# Antibody mutations at a loop-and-helix site on a bacterial mRNA-degrading endonuclease

The target was an mRNA-degrading endonuclease from Chloroflexota, and the binder was an antibody Fv with one heavy and one light variable domain. Residues are numbered sequentially along each chain.

Target sequence: MTECPDRGDLITCYFGDTSGHEQSGYRRALVLSPIVINYPSHLAIVCPTTNQKRGYPFEVDIPEGLKVTGVILVNQLRTVDWSSRNVEIIDHLPKYELSKVQSLIAKLIF

Starting design: VH: QVQLVQSGAEVKKPGSSVKVSCKASGGSSGAYYYSWVRQAPGQGLEWMGGIVNTAGVPNYAQKFQGRVTITADESTSTAYMELSSLRSEDTAVYYCARQDLRRRSNLVMDIWGQGTMVTVSS VL: DIQMTQSPSTLSASVGDRVTITCRASQSINTKLAWYQQKPGKAPKLLIYKASTLQSGVPSRFSGSGSGTEFTLTISSLQPDDFATYYCQQYSWKPFTFGGGTKVEIK

Predicted structure:
């Protein structure tokens, strides 16, 4: 059941490989872009998450008690078409951790 | 209680343009999607396009692409629709309608303007 | 584009009748369907969204059901205020599309 994602949402999304039969499968991700951009464009900017913590500088811990665990890979942001994929909103990242992610993005791009 | 108030009826010649305004009254701070929907006499409803008031990114139905321009002025809480190269088939009532983007699962047109009659005749 | 096919186009009924209007989508829209009432010279008024959720202030004699491609609007006991034209509308994909309408007339 696809809903328009908003900034701070934790989602599952299917990342299919368009070049062959190999598939990335369902990935969990943090939505960075706001609904006011996502709704008209049909696109969302996201960061994937992983359970494999490596201590990499652009990892942000996901707090306990959420339906998504592990870390957010801030340097691996990408754009997805949320309207054509099977996107599910499964949780929401608290403001503190979201602010940490936003600060790291700022260092990457500015 | 928010009302969408549209500009008055217009009579236009073929080949000209019309610009209809839609002003939200009653304090409308926030993020909204304004849609334009038209209804020819005795006919059904047809979505033309829309715009987010804060982002300024329009969508257009393919049928109107190239003839319609939709804009918004956040400072006046007003959305605009301009239709160019008017033909007699464009005679219709033009409605604006609004969706509150903060209503995540309920993105539906729940507030409508009163409509603006545009008559295209020679 | 998602085509919405509404039936019947015209329906004659008496006060107190149960009225049922159907709407079919050319592809699945899940539950992203709205029902509107329109009276002559007036803007459409939202009755139901998410296929079955009653809009605030709408009388409980109105109900909606369905998902996927088939949907119904039911008026359990028609009142004089209910003689109007009814439209379904999908809001799953842009362009948003409406059914052709159902005019409910007094018998």
């Amino acid at each position: 059941m696809t809903e328009c994602p908003d900034r701070g949402d934790l989602i599952t999304c299917y990342f299919g490989d368009t070049s062959g039969h190999e598939q990335s499968g369902y990935r969990r991700a943090l939505v960075l872009s706001p609904i006011v951009i996502n709704y008209p464009s049909h696109l969302a900017i996201v960061c994937p998450t992983t359970n494999q913590k490596r201590g990499y500088p652009f990892e942000v811990d996901i707090p306990e008690g959420l339906k998504v665990t592990g870390v957010i890979l801030v340097n691996q942001l990408r754009t997805v078409d949320w309207s054509s994929r099977n996107v599910e909103i499964i949780d929401h990242l608290p403001k503190y951790e979201l602010s940490k992610v936003q600060s790291l993005i700022a260092k990457l791009i500015f | 209680q928010v009302q969408l108030v549209q500009s008055g009826a217009e009579v236009k010649k073929p080949g000209s343009s019309v610009k209809v305004s839609c002003k939200a009254s009653g304090g409308s701070s926030g993020a909204y999607y304004y849609s334009w929907v038209r209804q020819a006499p005795g006919q059904g409803l047809e979505w033309m396009g829309g715009i987010v008031n804060t982002a300024g990114v329009p969508n257009y139905a393919q049928k109107f692409q190239g003839r319609v321009t939709i804009t918004a002025d956040e400072s006046t809480s007003t959305a605009y629709m301009e239709l160019s190269s008017l033909r007699s088939e464009d005679t219709a009532v033009y409605y604006c309608a609004r969706q509150d983007l903060r209503r995540r699962s309920n993105l539906v047109m729940d507030i409508w303007g009163q409509g603006t009659m545009v008559t295209v005749s020679s | 584009d998602i085509q919405m096919t509404q039936s019947p186009s015209t329906l004659s009924a008496s006060v107190g009748d149960r009225v049922t209007i159907t709407c079919r989508a050319s592809q699945s829209i899940n539950t992203k369907l709205a029902w509107y009432q329109q009276k002559p010279g007036k803007a459409p008024k939202l009755l139901i969204y998410k296929a079955s959720t009653l809009q605030s202030g709408v009388p409980s004699r109105f109900s909606g059901s369905g998902s996927g491609t088939e949907f119904t609007l039911t008026i359990s006991s028609l009142q004089p205020d209910d003689f109007a034209t009814y439209y379904c509308q999908q809001y799953s994909w842009k362009p948003f599309t409406f059914g052709g309408g159902t005019k409910v007339e007094i018998k």

The site combined the target's N-terminal loop (M1 to D6), strand residue D9, the helical stretch I35 to P40 with H42 just beyond it, and a patch around D81, S83 and S84. It therefore offered a greasy surface at V36, Y39 and P40, beside acidic residues at E3, D6, D9 and D81. In the starting design, heavy L101 and V52 covered V36, heavy R104 paired with target D9, and light W93 lay against S83 and S84. No binding was measured for anything described here: structures and effects alike were computed.

## Heavy D100N and L107T with light N30R

Three loop mutations were combined: D to N at position 100 and L to T at position 107 in heavy CDR-H3, and N to R at position 30 in light CDR-L1. Predicted binding was essentially unchanged, and the starting design remained the running best. Heavy T107 still touched target Y39, as L107 had. Heavy 100 had no lasting contact before or after, and light 30 merely shifted a slight contact from M1 to T2. Heavy R102 gained a salt bridge with target D6, but this brought no clear predicted benefit.

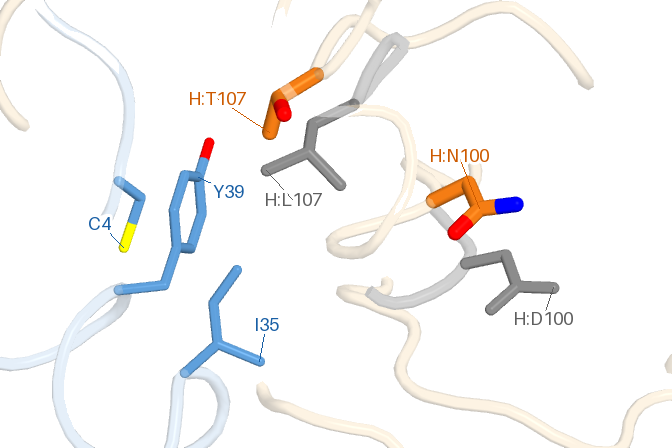
Close-up of heavy L107T and D100N near target C4, I35 and Y39, with old side chains in gray, new ones in orange and target residues in blue. These views use one predicted model apiece and draw its polar contacts as dashes; only those that persist from model to model count as bonds in the text.

## Heavy N59I and L101Q with light F96Y

This design changed N to I at position 59 in heavy CDR-H2, L to Q at position 101 in heavy CDR-H3, and F to Y at position 96 in light CDR-L3. It was predicted to weaken binding greatly, so the running best stood. The model gave no reliable new interface, leaving only the old contacts as a guide. The side chain of heavy N59 had hydrogen-bonded to the backbone of target P40, which isoleucine cannot do. Heavy L101 had covered V36 and Y39, whereas light F96 had made only slight contact with Y39. The loss of that hydrogen bond may have contributed, though the three effects cannot be separated.

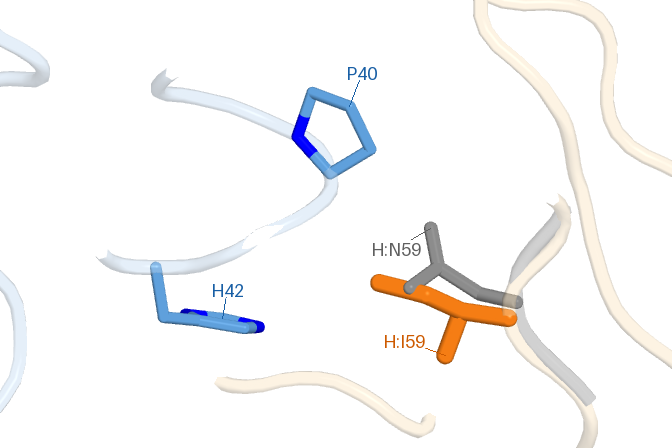
Close-up of heavy N59I, laid onto the earlier design's pose, near target P40 and H42.

## Heavy T54S, L101F and S105G

Here T became S at position 54 in heavy CDR-H2, while L became F at position 101 and S became G at position 105 in heavy CDR-H3. Binding was predicted to be far weaker, and the running best was kept. No dependable pose emerged. Heavy T54 and S105 had made only light contact, with target V36 and E3 respectively, while L101 had sat firmly against V36 and Y39. Phenylalanine is also nonpolar, so if position 101 was responsible, the larger ring may have been a poor fit.

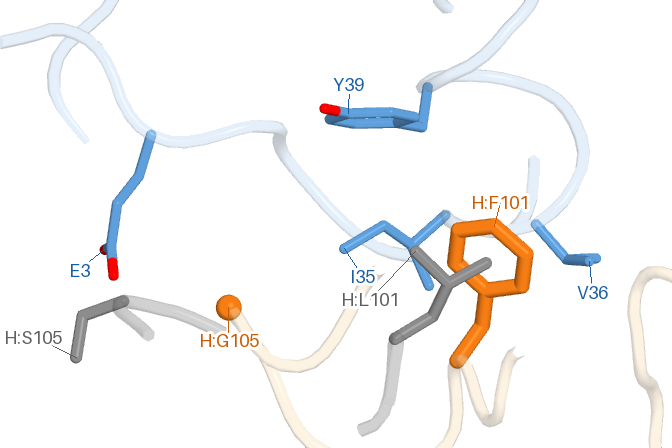
Close-up of heavy L101F and S105G near target E3, I35, V36 and Y39.

## Heavy L101N with light F96Y

Two mutations were made: L to N at position 101 in heavy CDR-H3 and F to Y at position 96 in light CDR-L3. The design was predicted to bind much more weakly than the running best, which did not change. Again the new contacts could not be read with confidence. Heavy L101 had been the main contact of the pair, and a polar asparagine would probably be a poorer partner for the nonpolar surface of target V36. A share for light Y96 cannot be excluded.

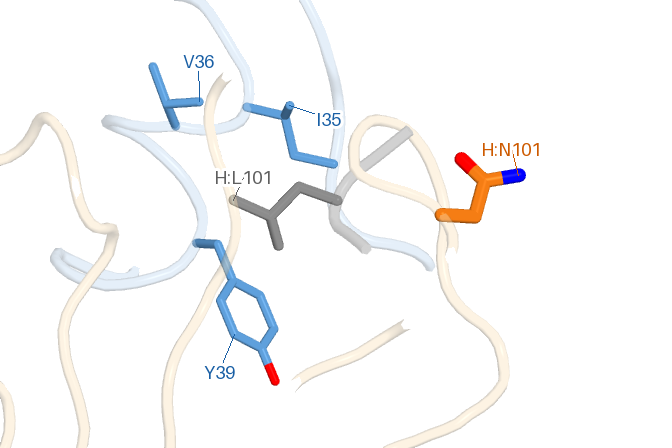
Close-up of heavy L101N, laid onto the earlier design's pose, near target I35, V36 and Y39.

## Heavy T54V, R104V and L107Y

T was changed to V at position 54 in heavy CDR-H2, R to V at position 104 and L to Y at position 107, both in heavy CDR-H3. A large loss of binding was predicted, and the running best was retained. Its heavy R104 had formed a salt bridge with target D9. Valine carries no charge and could not replace that pairing, a plausible reason for the loss. However, L107 had also lain against Y39, and with no trustworthy new pose, the part played by tyrosine there remained open.

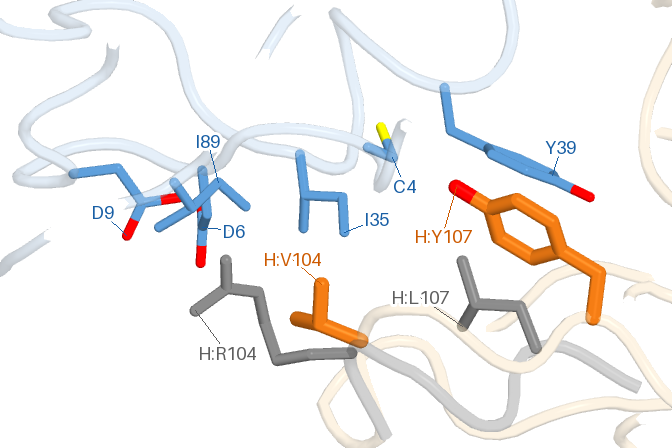
Close-up of heavy R104V and L107Y, laid onto the earlier design's pose, near target C4, D6, D9, I35, Y39 and I89.

## Heavy Q99K and R104Y

Both mutations fell in heavy CDR-H3, Q to K at position 99 and R to Y at position 104. Together they were predicted to weaken binding severely, so neither was carried forward. In the running best, heavy Q99 hydrogen-bonded to target Y39 and heavy R104 paired with D9. Tyrosine can form hydrogen bonds but lacks arginine's positive charge, which may explain part of the result. The fate of the Y39 bond could not be judged, because the new interface was not modelled reliably.

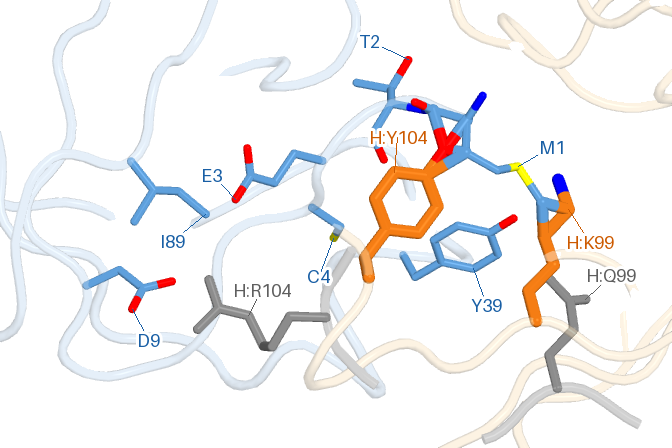
Close-up of heavy R104Y and Q99K near target M1, T2, E3, C4, D9, Y39 and I89.

## Heavy N59F, L101D and R104T

This design carried N to F at position 59 in heavy CDR-H2, with L to D at position 101 and R to T at position 104 in heavy CDR-H3. It was predicted to bind far less well, and the running best stayed in place. All three original residues had made real contacts: N59 with target P40, L101 with V36 and Y39, and R104 with D9. Putting a charged aspartate where leucine had met a nonpolar surface was probably unfavorable, but the design could not isolate that cost from the others.

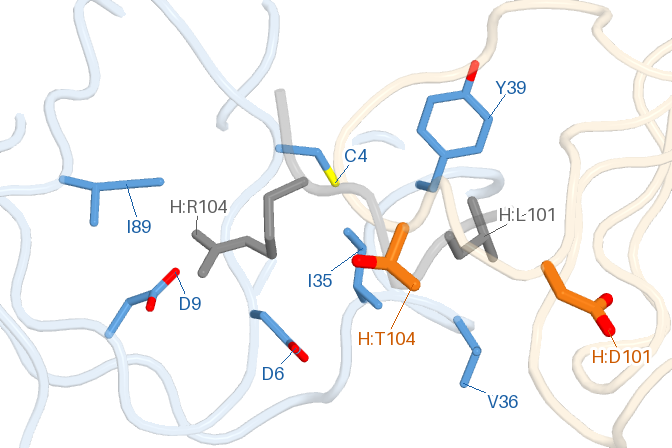
Close-up of heavy R104T and L101D, laid onto the earlier design's pose, near target C4, D6, D9, I35, V36, Y39 and I89.

## Heavy A55W, N59Y and R104N

In heavy CDR-H2, A became W at position 55 and N became Y at position 59; in heavy CDR-H3, R became N at position 104. The prediction was a large loss of binding, and the running best was unchanged. Heavy A55 had only grazed target V36 and I37, so tryptophan brought much more bulk to a lightly used position. Asparagine at 104 was polar but uncharged, and the lost attraction to D9 is one likely contributor. No firm pose was available to test either idea.

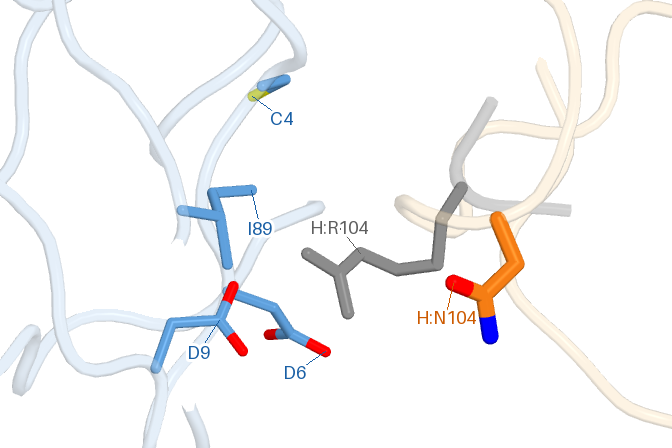
Close-up of heavy R104N near target C4, D6, D9 and I89.

## Heavy V52Y, S105R and L107R

V was replaced by Y at position 52 in heavy CDR-H2, and R was introduced at positions 105 and 107 in heavy CDR-H3, replacing S and L. Binding was predicted to weaken strongly, and the running best was kept. Heavy V52 had rested on target V36 and P40, L107 had met Y39, and S105 had only brushed E3. The larger tyrosine may not have fitted where valine had, but the model offered no clear pose, and either arginine could also have contributed.

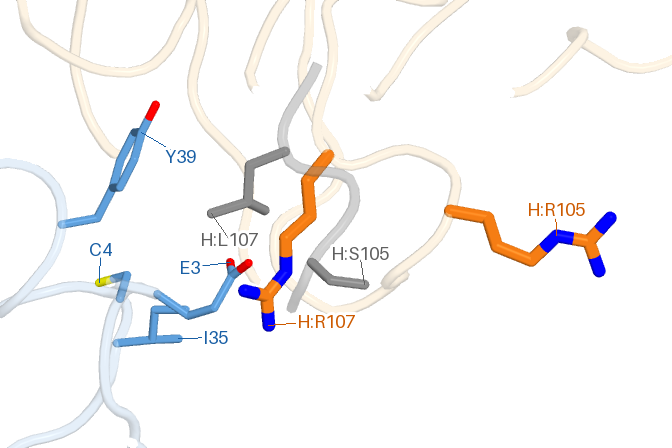
Close-up of heavy L107R and S105R, laid onto the earlier design's pose, near target E3, C4, I35 and Y39.

## Heavy L101G and R104D with light F96L

Heavy CDR-H3 received L to G at position 101 and R to D at position 104, and light CDR-L3 received F to L at position 96. The design was predicted to be much the weaker binder, leaving the running best as it was. Glycine has no side chain to cover target V36 and Y39. Aspartate at 104 would place a negative charge where arginine had paired with negative D9, so repulsion is a reasonable inference, although the new contacts were not resolved.

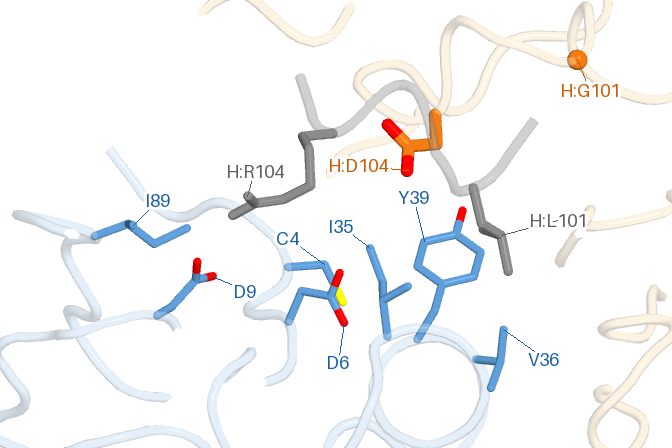
Close-up of heavy R104D and L101G, laid onto the earlier design's pose, near target C4, D6, D9, I35, V36, Y39 and I89.

## Heavy T54V and P58T with light W93R

The mutations were T to V at position 54 and P to T at position 58 in heavy CDR-H2, and W to R at position 93 in light CDR-L3. This design was predicted to strengthen binding and became the running best, with all three carried forward. Light W93 had lain against target S83 and S84; R93 instead formed a salt bridge with D81, a hydrogen bond to S83 and contact with H42. Heavy V54 now rested on V36, while position 58 still made no steady contact. The backbone of light K94 also gained a hydrogen bond to H42. Arginine's charge suited D81, though credit has to be shared.

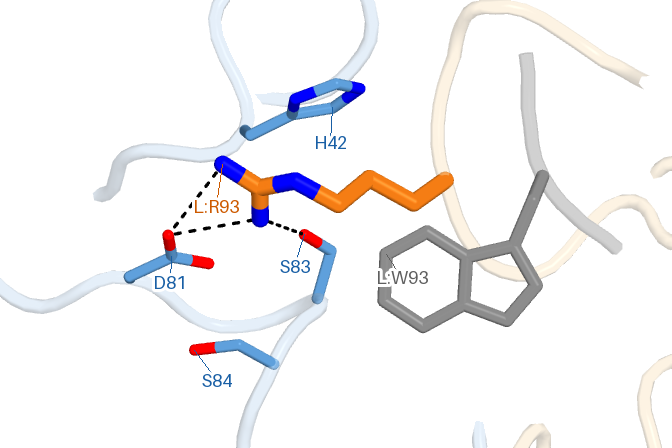
Close-up of light W93R near target H42, D81, S83 and S84.

## Heavy L107I with light S92K

L was changed to I at position 107 in heavy CDR-H3 and S to K at position 92 in light CDR-L3. The pair was predicted to improve binding again, and both mutations entered the running best. Their own contacts hardly changed: heavy I107 still met target Y39, and light K92 still only skimmed S83. The gains appeared nearby, where heavy R104 formed hydrogen bonds to the backbone of C4 through both its side chain and its backbone, and heavy S105 settled against E3. The contacts do not show which mutation was responsible.

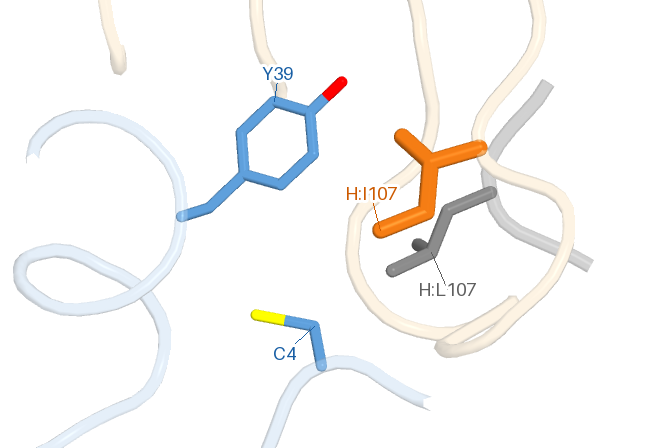
Close-up of heavy L107I near target C4 and Y39.

## Heavy V52A and Q99L

This design paired V to A at position 52 in heavy CDR-H2 with Q to L at position 99 in heavy CDR-H3. It was predicted to weaken binding, though less drastically than many earlier designs, and the running best held. The smaller A52 kept its contact with target P40 but lost V36. Nonpolar L99 could not replace the hydrogen bond to Y39 and barely reached that residue. Heavy R104 also lost its backbone-to-backbone bond with C4. Both substitutions plausibly carried a cost.

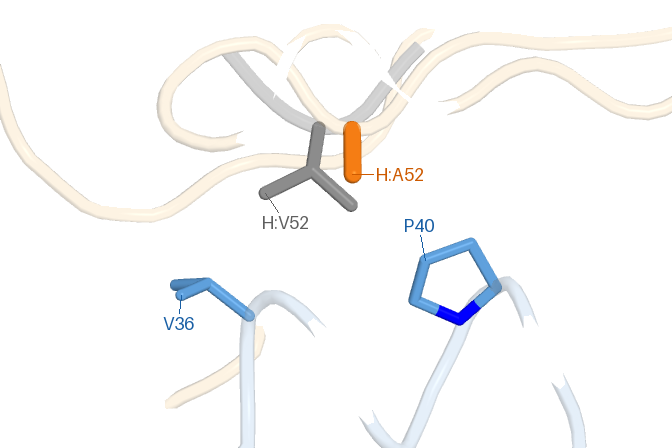
Close-up of heavy V52A near target V36 and P40.

## Heavy A31K, S105P and N106K

A became K at position 31 in heavy CDR-H1, while S became P at position 105 and N became K at position 106 in heavy CDR-H3. Stronger binding was predicted, and the design became the running best with all three mutations. Heavy K31 made fuller contact with target V36, P105 moved from E3 to M1, and K106 lost a slight contact with M1. Heavy R104 now also lay against M1, E3 and I35. These gains accompanied the loss of its backbone-to-backbone bond with C4 and of light K50's contact with M1. The wider nonpolar contact may have helped, but no single mutation can be credited.

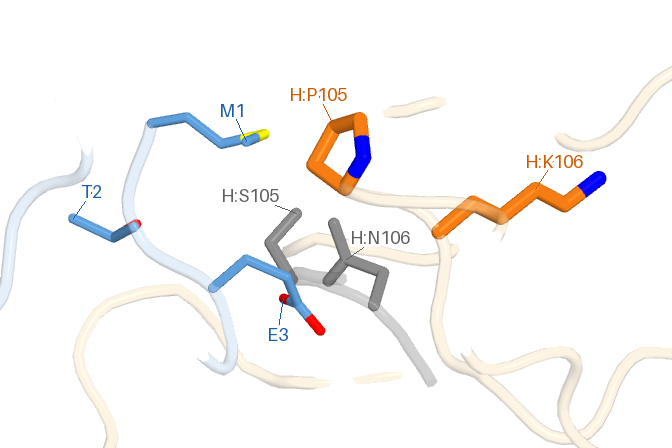
Close-up of heavy S105P and N106K near target M1, T2 and E3.

## Heavy V57P and P105R with light R93M

V was changed to P at position 57 in heavy CDR-H2, P to R at position 105 in heavy CDR-H3, and R to M at position 93 in light CDR-L3. Predicted binding fell sharply, and the running best was retained. Heavy P57 still met target P40, and R105 even gained a salt bridge with E3. Against that, uncharged light M93 lost the links to D81, S83 and H42, while heavy R104 lost contact with M1 and E3 and its side-chain bond to the backbone of C4. The new salt bridge evidently did not offset the combined changes.

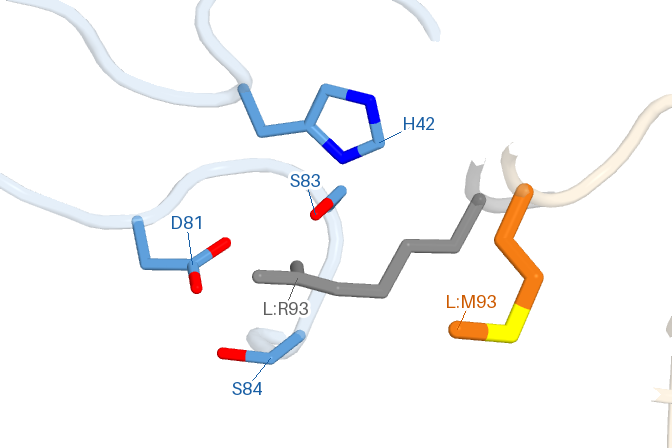
Close-up of light R93M near target H42, D81, S83 and S84.

## Heavy V52M with light R93H and K94I

Heavy CDR-H2 took V to M at position 52, and light CDR-L3 took R to H at position 93 and K to I at position 94. The design was predicted to bind far more weakly, and the running best did not change. Light R93 had engaged target D81, S83 and H42, and the side chain of light K94 had hydrogen-bonded to the backbone of Y39. Isoleucine cannot make that bond, a likely cost, but the absence of a confident new interface left the three contributions tangled.

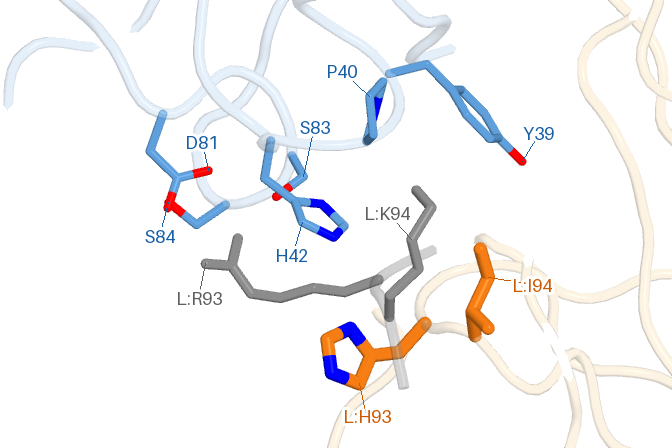
Close-up of light R93H and K94I near target Y39, P40, H42, D81, S83 and S84.

## Heavy Y33F with light R93L

Y was changed to F at position 33 in heavy CDR-H1 and R to L at position 93 in light CDR-L3. A large weakening was predicted, so the running best was left intact. Heavy F33 kept its contact with target Y39. Light L93, lacking a charge, lost the salt bridge with D81 and the bond to S83, retaining only faint contact there and with H42. Heavy R104 and P105 also came away from M1. The lost charge pairing is a plausible cause, although a contribution from F33 remains possible.

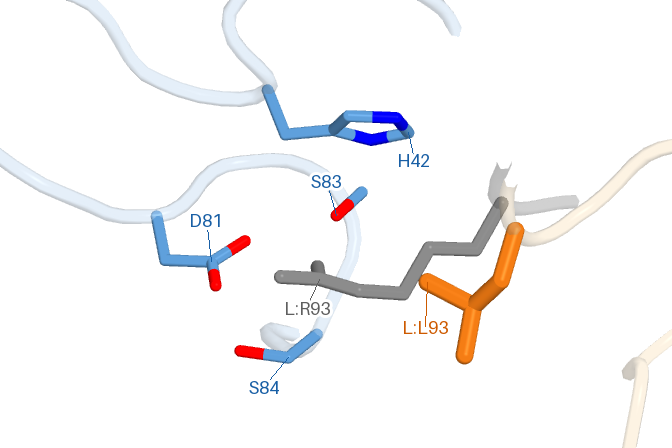
Close-up of light R93L near target H42, D81, S83 and S84.

## The final design

The overall best was the design that introduced heavy K31, P105 and K106, on top of heavy V54, T58 and I107 and light K92 and R93. It was predicted to bind far more strongly than the starting design, with a confidently modelled interface.

Final design: VH: QVQLVQSGAEVKKPGSSVKVSCKASGGSSGKYYYSWVRQAPGQGLEWMGGIVNVAGVTNYAQKFQGRVTITADESTSTAYMELSSLRSEDTAVYYCARQDLRRRPKIVMDIWGQGTMVTVSS VL: DIQMTQSPSTLSASVGDRVTITCRASQSINTKLAWYQQKPGKAPKLLIYKASTLQSGVPSRFSGSGSGTEFTLTISSLQPDDFATYYCQQYKRKPFTFGGGTKVEIK

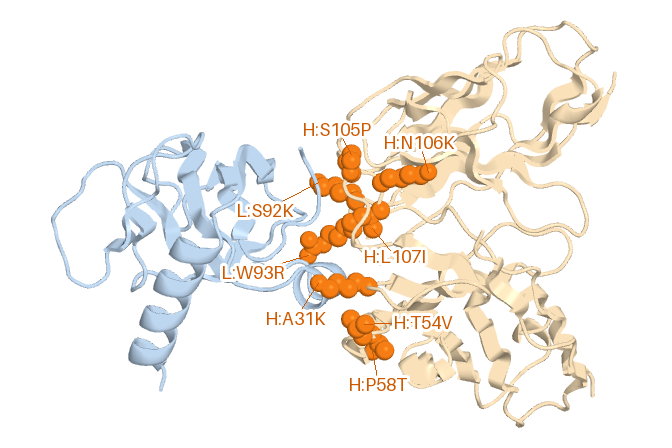
The whole final complex, with the target in pale blue, the binder in pale orange and the side chains that differ from the start as orange spheres.

## What this target wants from a binder

The predictions favored a nonpolar heavy-chain center framed by positive charges. Heavy L101 appeared to suit target V36 and Y39: glutamine, asparagine, aspartate, glycine and phenylalanine all occurred in much weaker designs, though never alone. Heavy V52 served V36 and P40, and alanine, tyrosine and methionine there all accompanied predicted losses. Heavy N59 is best kept for its bond to the backbone of P40, since isoleucine, phenylalanine and tyrosine fared no better in combination. Q99 likewise supplied a bond to Y39 that leucine did not keep.

Charge mattered most plausibly at two arginines. Heavy R104 faced D9, and its uncharged or acidic replacements all fell in far weaker designs. Light R93 faced D81; it arrived in an improved design, and methionine, histidine and leucine each accompanied a large predicted loss. Light K94 is also worth keeping for its contacts with Y39 and H42.

Other positions looked more forgiving. Heavy 107 accepted threonine without clear loss and isoleucine in an improved design, while tyrosine and arginine appeared only in poor ones. Valine at heavy 54 and proline at heavy 105 belonged to improved designs, but their separate worth was not shown. The predictions therefore advise against removing the positive charge opposite D9 or D81, placing polar groups over V36, or counting on one new salt bridge, such as that of heavy R105 with E3, to make up for contacts lost elsewhere.